Target: Putative NTP binding protein (contains STAS domain), from Gammaproteobacteria; the sequence may be one domain of it.

Target sequence: MSGLNIIDKGAGHYLVEGDLTFATIDKQTVKSLSFLTAYKEITLDLGQVRNTDSAGLALMIEWIKYCRAKRTLLRFSNVPKQLLSMARLSGFDQDAHFAVHLG

Starting design, a nanobody, with each chain numbered sequentially: QVQLVESGGGLVRPGGSLRLSCAASGSISSILITGWYRQAPGKQRELVARIFSSGITSYADSVKGRFTISRDNAKNAVYLQMNSLKPEDTAVYYCNAIPWDDDPSEYWGQGTQVTVSS

Predicted starting complex, target first:
């Protein structure tokens, strides 16, 4: 698996590594949501994301919406500054998933 | 389910513009992603642009700044505005829709030909 990997580290902690971009986010990526209901509380660690763009932000928003619908508590950790900047520019800076990292 | 019909293709000179339309039979606002792909003769189909349910858009590097994807929920349509067209943009353009997670289907239109030639 090149480009983007989501690795189960146990106990609801997942590591996102590689590129979170237009090129790596395909149908399989956007439809593979079952890991977000494997635990009641999920932490997605973005500390190993090398590159990201607006498609990466869009996918994070879809993950947030899915978890909200499934009543999963979702947290992001180690969010790259470029993703936080894009969230602010795109009007998502007041969403709690991003706001906790901006303040 | 969702049925997609493309229109707006044609023959234009380099530097010209075209606006592709994708009419949908289902509500586009309930679709996770809508996008445009293209396939040139002898090449694999490639992603050109997509718009997510959130309204966030993304583009292939080759079309950034020249193409704009947009959605009109009232008309149940997705558009691709193509400006500053180049001969390498010549392809059959396909509309694609990926619904929310409870539907494993992926929907495609039949395509519309865009030819950029002097």
């Amino acid at each position: 698996m090149s480009g983007l990997n989501i690795i189960d580290k146990g106990a609801g902690h997942y590591l996102v590594e590689g590129d979170l971009t237009f090129a790596t986010i395909d149908k399989q990526t956007v439809k593979s949501l079952s890991f977000l209901t494997a635990y009641k509380e999920i932490t997605l660690d973005l500390g190993q994301v090398r590159n990201t763009d607006s498609a990466g932000l869009a996918l994070m928003i879809e993950w947030i919406k899915y978890c909200r619908a499934k009543r999963t508590l979702l947290r992001f950790s180690n969010v790259p500054k470029q993703l936080l900047s894009m969230a602010r520019l795109s009007g998502f800076d007041q969403d709690a998933h991003f706001a906790v990292h901006l303040g | 389910q969702v049925q997609l019909v493309e229109s707006g293709g044609g023959l234009v000179r380099p530097g010209g513009s075209l606006r592709l339309s994708c009419a949908a039979s289902g509500s586009i606002s309930s679709i996770l992603i809508t996008g445009w792909y293209r396939q040139a003769p002898g090449k694999q189909r490639e992603l050109v642009a997509r718009i997510f349910s959130s309204g966030i858009t993304s583009y292939a590097d080759s079309v950034k700044g020249r193409f704009t994807i947009s959605r009109d929920n009232a008309k149940n349509a997705v558009y691709l505005q193509m400006n500053s067209l180049k001969p390498e943009d010549t392809a059959v353009y396909y509309c694609n829709a990926i619904p929310w997670d409870d539907d494993p289907s992926e929907y495609w239109g039949q395509g519309t030909q865009v030819t950029v030639s002097s």

Every structure and every effect on binding described here is computed, read from how a structure prediction model rates the modelled interface, and none of it has been measured.

## Step 1: L32D + P99R

L32 sits in CDR1 of the binder and P99 in CDR3. The starting design, which is the first working design, has no reliably modelled position on the target, so neither residue can be assigned a contact. L32D exchanges a nonpolar side chain for a negatively charged one, while P99R exchanges a compact, rigid residue for a long, positively charged one.

The predicted effect is negative, and the starting design stays in place. The mutated binder cannot be placed with confidence either, so there are no contacts to explain the result or to divide it between the two mutations.

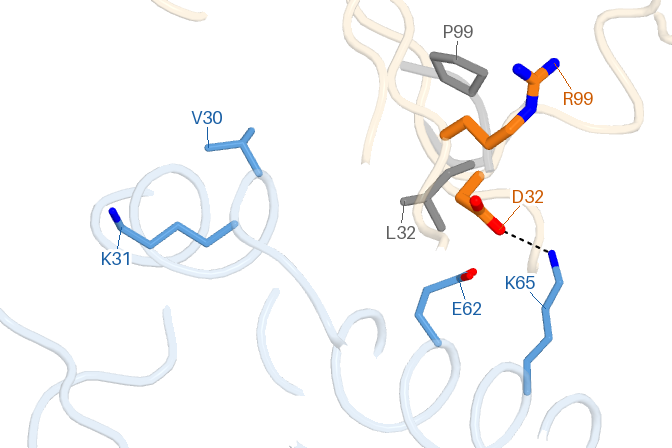
Close-up of L32D + P99R, with the old side chains in gray, the new ones in orange and target residues V30, K31, E62 and K65 in blue. In every panel, a dashed line is a polar contact in that particular model; the text follows the consensus of the predictions, so the two can differ.

## Step 2: I56S + S58N

Both mutations fall in CDR2 of the binder. I56S trims a branched nonpolar side chain to a small polar one, and S58N enlarges a small polar side chain while keeping it uncharged. What the old residues touch is unknown, since the working design still lacks a dependable pose.

This pair also has a negative predicted effect and is not carried forward. No trustworthy contacts appear afterwards. The loss of nonpolar surface at position 56 may contribute, but that is an inference from side-chain character alone.

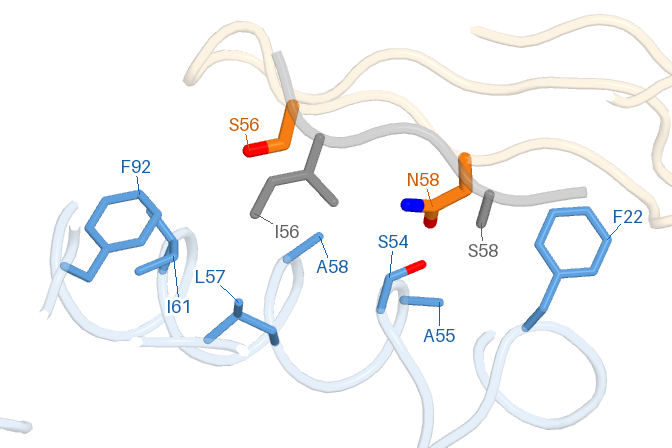
Close-up of I56S + S58N, with target residues F22, S54, A55, L57, A58, I61 and F92 drawn.

## Step 3: I98V + W100R

The two positions lie close together in CDR3 of the binder. I98V is a conservative change that slightly shortens a nonpolar side chain. W100R is drastic, replacing a broad aromatic ring system with a flexible positive charge. The contacts of I98 and W100 are undefined in the working design.

The prediction moves in the negative direction, and the working design is unchanged. With the mutated binder's placement also uncertain, only a tentative reason is possible: losing the large aromatic surface at position 100 is the more disruptive of the two changes.

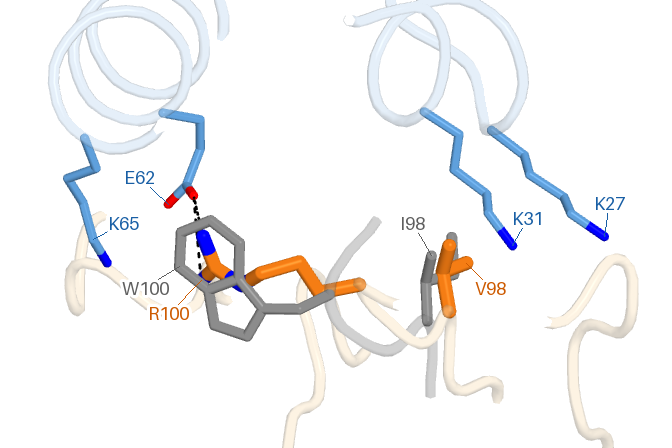
Close-up of W100R + I98V, with target residues K27, K31, E62 and K65 drawn.

## Step 4: L32R + S58D

Here CDR1 position 32 receives a positive charge and CDR2 position 58 a negative one. Neither L32 nor S58 has a contact that can be trusted in the working design.

The predicted effect is negative, so both mutations are dropped. The binder remains without a confident placement, and the contacts cannot explain the outcome. Because the mutations were made together, the result says nothing firm about arginine at position 32 on its own.

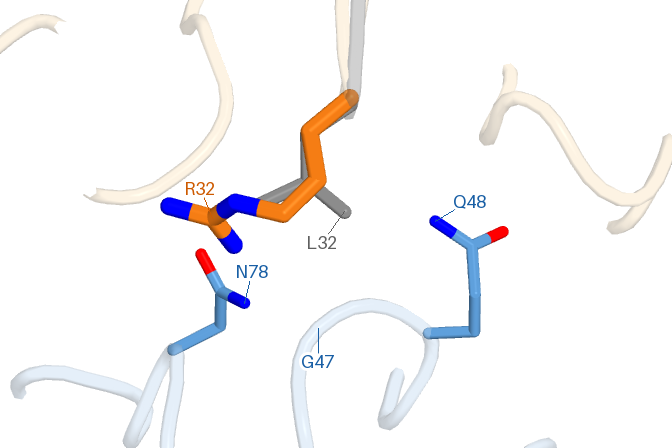
Close-up of L32R, the old binder laid onto the new pose, with target residues G47, Q48 and N78 drawn.

## Step 5: I33R + R50Y

I33 belongs to CDR1 of the binder and R50 to CDR2. I33R introduces a positive charge in place of a nonpolar side chain; R50Y removes one and supplies an aromatic ring with a polar hydroxyl. The old residues' contacts are, again, unresolved.

The predicted effect is neutral, and the working design is kept. No reliable interface emerges from the change. The two mutations may each do little, or they may offset one another; nothing in the model separates these readings.

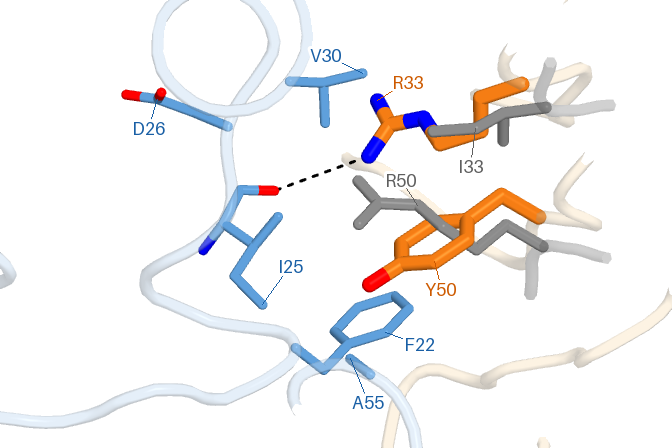
Close-up of R50Y + I33R, with target residues F22, I25, D26, V30 and A55 drawn.

## Step 6: F52W

This single mutation is in CDR2 of the binder. Phenylalanine and tryptophan are both aromatic, but tryptophan is larger and offers more surface. F52 has no contact that can be named, because the working design is still not confidently placed.

The predicted effect is strongly positive, and F52W becomes part of the working design. The binder now has a usable pose, in which W52 packs against target residues V30, A55, A58, L59 and E62. Most of that patch is nonpolar, so the likely reason is that the broader aromatic side chain covers it better.

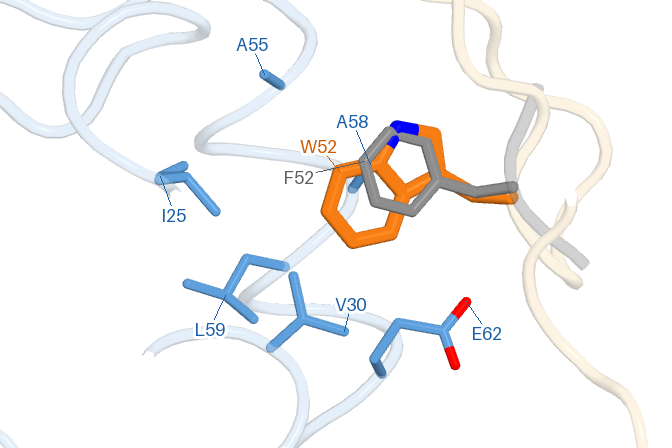
Close-up of F52W, with target residues I25, V30, A55, A58, L59 and E62 drawn.

## Step 7: R50M + I56L

Both mutations are in CDR2 of the binder. R50 makes only marginal contact with target residues I25 and V30. I56 is more involved, packing against target S54, L57, A58 and F92. Each replacement is nonpolar, and I56L merely rearranges the same number of carbon atoms.

The predicted effect is strongly negative, and the working design keeps R50 and I56. M50 reaches target F22, while L56 holds on to A58 and F92, adds I61 and gives up S54 and L57. Elsewhere, binder L32 gains packing on V30 and E62, but W100 loses A69 and D102 loses its hydrogen bond to Y66. The altered shape at position 56 may fit less well, though the pair does not isolate it.

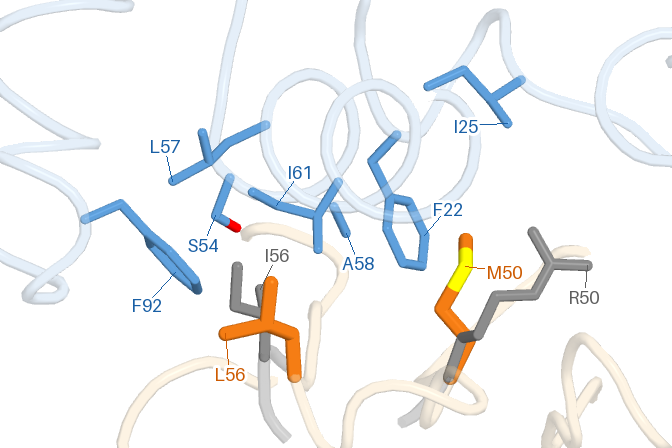
Close-up of I56L + R50M, with target residues F22, I25, S54, L57, A58, I61 and F92 drawn.

## Step 8: L32R + P104G

L32 in CDR1 of the binder only grazes target E62. P104, in CDR3, makes a hydrogen bond to target K31 through its backbone. L32R adds length and positive charge; P104G removes the proline ring and allows more backbone freedom.

The predicted effect is strongly positive, and both mutations enter the working design. R32 forms a salt bridge with target E62, hydrogen-bonds to the backbone of V30, and packs on V30 and L33. G104 keeps the backbone hydrogen bond to K31. Binder S53 also gains a backbone hydrogen bond to K65, and W100 trades packing on A69 for K65. The opposite charges of R32 and E62 offer a plausible reason, although P104G may contribute too.

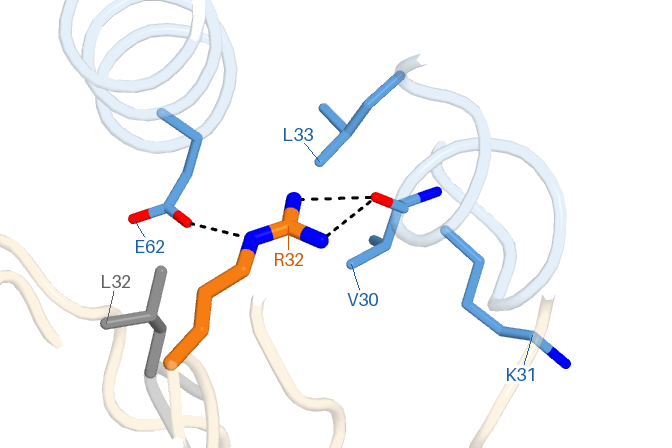
Close-up of L32R, with target residues V30, K31, L33 and E62 drawn.

## Step 9: S53D + D102N

S53 in CDR2 of the binder hydrogen-bonds to target E62 and K65 through both its backbone and its side chain. D102 in CDR3 hydrogen-bonds to target Y66. S53D adds a negative charge, and D102N removes one.

The predicted effect is strongly negative, so the working design retains S53 and D102. D53 does gain a salt bridge with K65, but it also brings its negative charge close to that of E62. N102 has only faint contact with K31, L33, S34 and Y66. Binder I98 loses its packing on K31, and I33 shifts from E62 to V30, while R50 and T57 pick up hydrogen bonds to I25 and S54. Repulsion between D53 and E62 is a likely part of the cost.

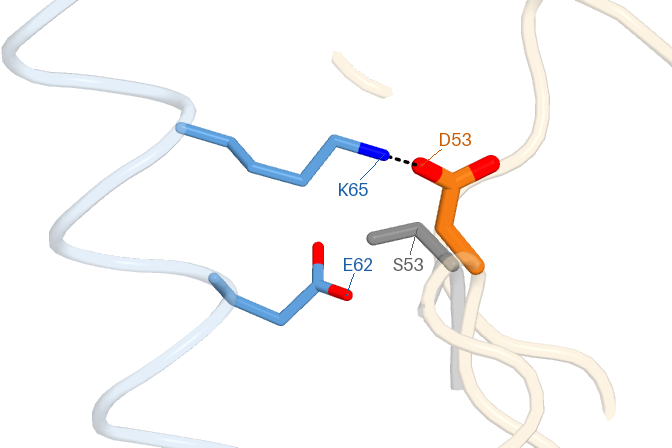
Close-up of S53D, with target residues E62 and K65 drawn.

## Step 10: W52E + S54E

Both positions are in CDR2 of the binder. W52 packs on target V30, A55, A58, L59 and E62, and binder S54 packs on target I61. The mutations put a negatively charged side chain at each site.

The predicted effect is strongly negative, and neither mutation is kept. The confident pose disappears, leaving no new contacts to describe. Placing charge against a largely nonpolar patch, with target E62 beside it, is a reasonable explanation, but the separate contributions remain unknown.

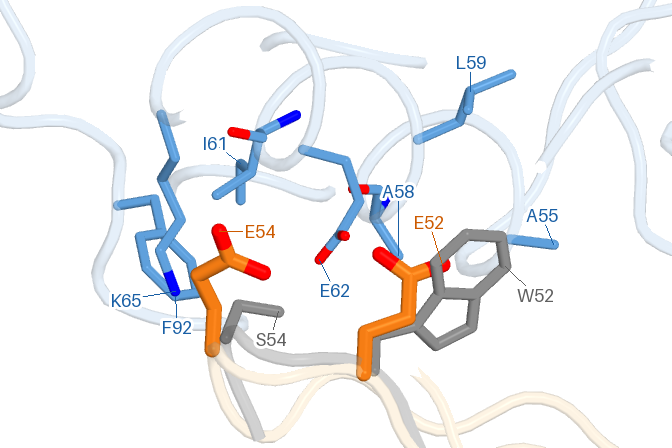
Close-up of W52E + S54E, the variant laid onto the earlier design's pose, with target residues A55, A58, L59, I61, E62, K65 and F92 drawn.

## Step 11: W52H + W100M

This step changes one tryptophan in CDR2 of the binder and another in CDR3. W52 covers target V30, A55, A58, L59 and E62; W100 packs on target L33, E62, K65 and Y66. Histidine is a smaller, more polar ring, and methionine is flexible and nonpolar but not aromatic.

The predicted effect is strongly negative, and both tryptophans stay. The binder can no longer be placed reliably. Both mutations reduce aromatic surface, which probably weakens the modelled packing, but the pair cannot show which loss matters more.

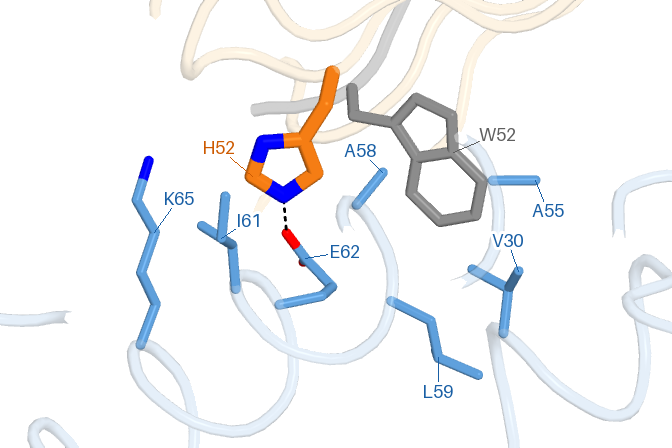
Close-up of W52H, with target residues V30, A55, A58, L59, I61, E62 and K65 drawn.

## Step 12: S58K + Y59I

S58 and Y59 are neighbors in CDR2 of the binder. S58 packs on target F22, which Y59 touches only lightly. S58K brings in a long, positively charged side chain, while Y59I replaces a polar aromatic residue with a branched nonpolar one.

The predicted effect is strongly negative, and the working design is unchanged. No dependable contacts survive. The much larger side chain at position 58 may not fit where serine sits against F22, though a contribution from Y59I cannot be excluded.

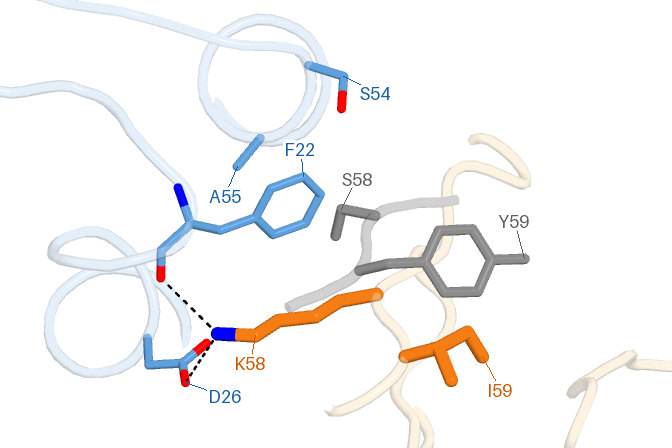
Close-up of S58K + Y59I, with target residues F22, D26, S54 and A55 drawn.

## Step 13: I33L + N96R

I33 in CDR1 of the binder packs on target E62, whereas N96 in CDR3 has no lasting contact with the target. I33L keeps the side chain nonpolar but alters its branching, and N96R adds length and positive charge.

The predicted effect is strongly negative, so I33 and N96 are retained. L33 no longer holds a steady contact, and R96 only brushes target V30. Binder R32 loses its packing on V30, and binder E106 loses both its packing on K27 and its salt bridge to it. Losing that charge pairing may account for part of the drop, whichever mutation causes it.

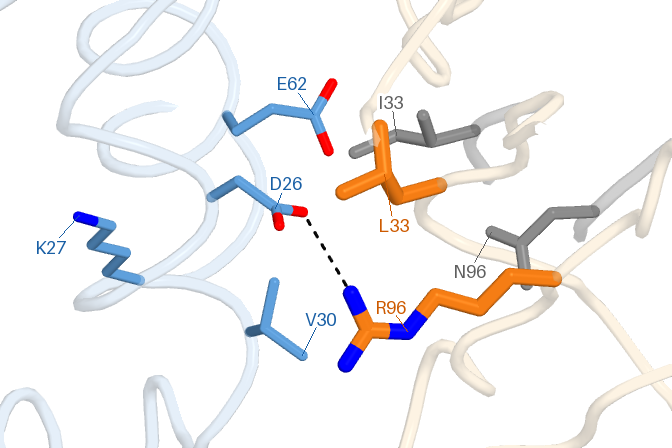
Close-up of N96R + I33L, with target residues D26, K27, V30 and E62 drawn.

## Step 14: S105A

S105, in CDR3 of the binder, comes only marginally near target K31. The mutation removes its hydroxyl group and leaves a small nonpolar side chain.

The predicted effect is neutral, and the working design keeps serine. A105 has the same slight contact with K31. The hydrogen bond from binder D102 to target Y66 is lost, evidently without much predicted cost. Since the serine hydroxyl has no notable role in the modelled interface, little change is unsurprising.

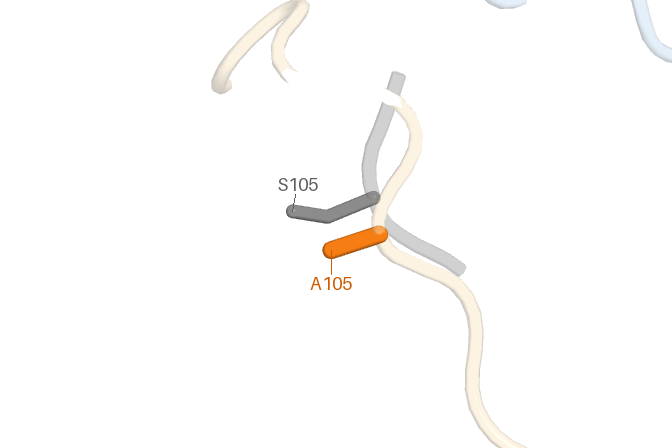
Close-up of S105A, with no target residue close enough to be drawn.

## Step 15: S54D + T57Y

Both residues are in CDR2 of the binder. S54 packs on target I61, and T57 lightly touches target S54. S54D adds a negative charge; T57Y replaces a small side chain with a bulky aromatic one.

The predicted effect is strongly negative, and the mutations are set aside. The binder loses its confident placement. A charged group facing nonpolar I61 is a plausible problem, but the added bulk at position 57 may be just as important.

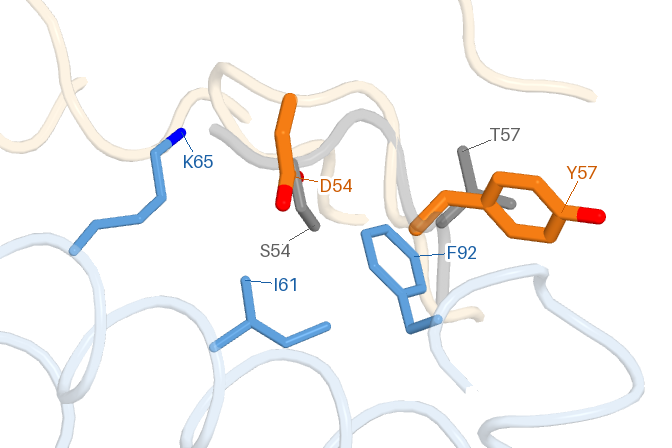
Close-up of S54D + T57Y, the variant laid onto the earlier design's pose, with target residues I61, K65 and F92 drawn.

## Step 16: S54G + S58I

Two CDR2 serines of the binder change here. S54 packs on target I61, and S58 packs on target F22. S54G removes a side chain, while S58I installs a larger, nonpolar one.

The predicted effect is strongly negative, and both serines remain. No reliable pose is left from which to read new contacts. Isoleucine might seem a natural partner for F22, so polarity alone does not explain the result; its greater size is a possible reason.

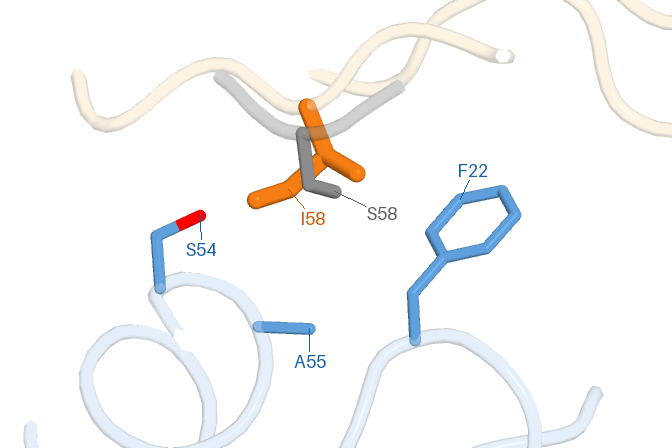
Close-up of S58I, with target residues F22, S54 and A55 drawn.

## Step 17: R32F + W52F

R32 in CDR1 of the binder has a salt bridge with target E62, a hydrogen bond to the backbone of V30, and packing on V30 and L33. W52 in CDR2 packs on target V30, A55, A58, L59 and E62. Phenylalanine at both sites preserves nonpolar contact potential but removes the charge at 32 and some aromatic surface at 52.

The predicted effect is strongly negative, and the working design keeps R32 and W52. F32 still packs on V30, L33 and E62, but F52 keeps only A58 and E62. Binder E106 also loses its salt bridge to K31, and S53 its backbone hydrogen bond to K65. Small gains by I33, R50 and S54 do not make up the difference. The lost charge pairing and reduced packing both fit the outcome, with no way to rank them.

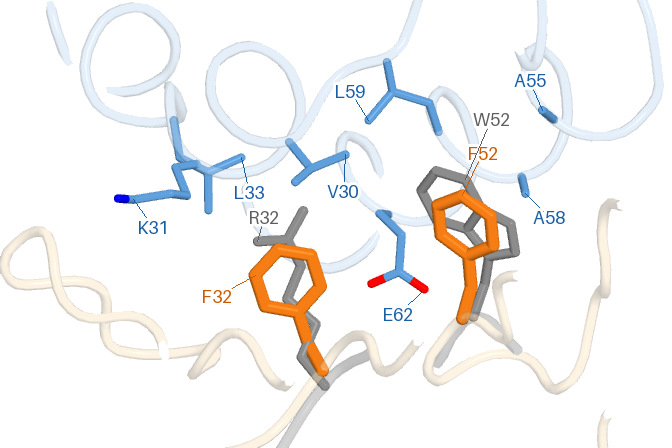
Close-up of W52F + R32F, with target residues V30, K31, L33, A55, A58, L59 and E62 drawn.

## Step 18: D101Y + G104K

Both mutations are in CDR3 of the binder. D101 has no steady contact with the target, and G104 hydrogen-bonds to target K31 through its backbone. D101Y replaces a negative charge with an aromatic side chain, and G104K adds a long, positively charged one.

The predicted effect is positive, and both mutations join the working design. Y101 still makes no steady contact, and K104 keeps the same backbone hydrogen bond. The visible gain is at neighboring binder D103, which now hydrogen-bonds to target Q28 through its backbone and to the backbone of L33 through its side chain, and packs on S32. R32 loses its packing on V30, and D102 its hydrogen bond to Y66. The added polar contacts at D103 may explain the improvement, but which mutation brings them about is unclear.

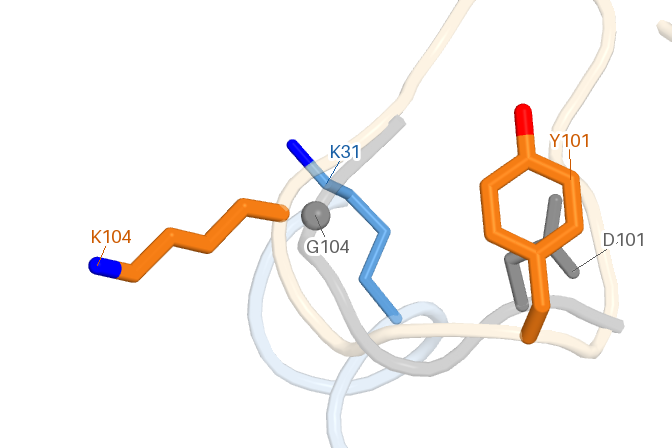
Close-up of G104K + D101Y, with target residue K31 drawn.

## Step 19: D103S + S105E

D103 in CDR3 of the binder hydrogen-bonds to target Q28 through its backbone, and to S34 and the backbones of L33 and S34 through its side chain. It also packs on S32 and S34. S105 has only slight contact with target K31. D103S shortens the side chain and removes its charge, while S105E adds length and negative charge.

The predicted effect is negative, and the working design keeps D103 and S105. S103 and E105 both make just passing contact with K31. R32 regains packing on V30, but the network around D103 is gone. That loss is the likeliest reason, although S105E is not tested separately.

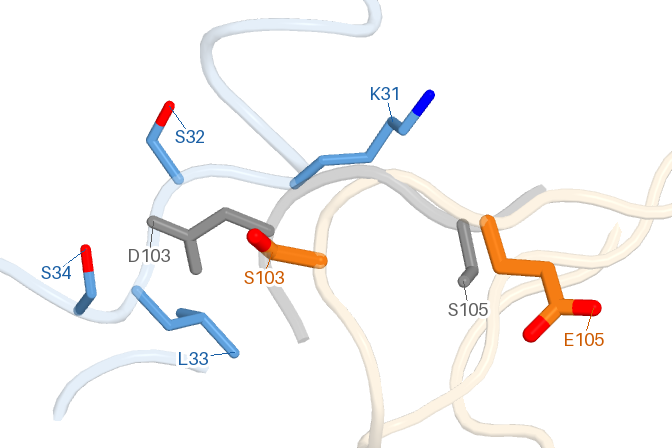
Close-up of D103S + S105E, with target residues K31, S32, L33 and S34 drawn.

## The final design

The overall best is the working design from step 18, which carries L32R, F52W, D101Y and P104K relative to the start. Its predicted effect against the starting design is strongly positive, and its modelled interface is confident.

Final design: QVQLVESGGGLVRPGGSLRLSCAASGSISSIRITGWYRQAPGKQRELVARIWSSGITSYADSVKGRFTISRDNAKNAVYLQMNSLKPEDTAVYYCNAIPWYDDKSEYWGQGTQVTVSS

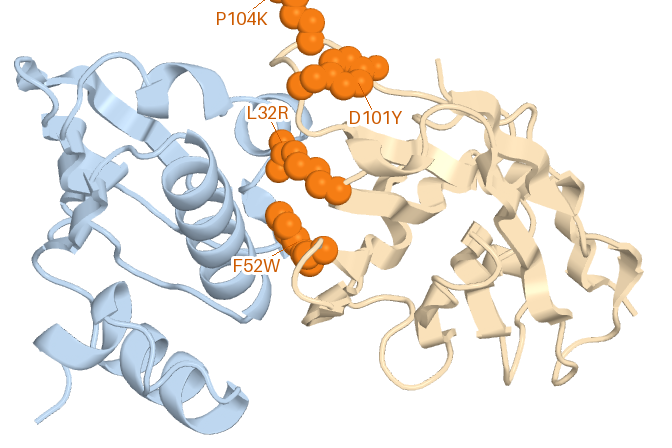
The whole final complex, with the target in pale blue, the binder in pale orange and the side chains that differ from the start shown as orange spheres.

## What this target wants from a binder

The predictions favor a large aromatic side chain at binder position 52, set against target V30, A55, A58, L59 and E62. Tryptophan is the clearest case, because F52W is tested alone. Glutamate, histidine and phenylalanine all do worse there, though each comes with a second mutation. W100 seems to play a similar role against L33, K65 and Y66, and neither arginine nor methionine replaces it well in the pairs tested.

Position 32 favors a positive charge that can pair with target E62, once the binder has a confident pose. The evidence is good but not isolated. At position 53, a small, uncharged serine can bond with both E62 and K65, whereas aspartate places a like charge beside E62. Negative charge appears more useful in CDR3, where D103 bonds around L33 and S34 and E106 pairs with K27 and K31; E106 itself is never mutated.

In the rest of CDR2, the predictions favor restraint. Position 58 looks best with a small serine against F22, since every larger replacement is tied to a loss. Serine also remains the preferred choice at 54, and isoleucine at 56, but all of those trials are paired. Positions 101 and 104 tolerate change, and tyrosine with lysine is the favored combination there, even though neither side chain has a clear contact of its own. The main things to avoid are charge in the nonpolar patch under W52, extra bulk near F22, and negative charge close to E62.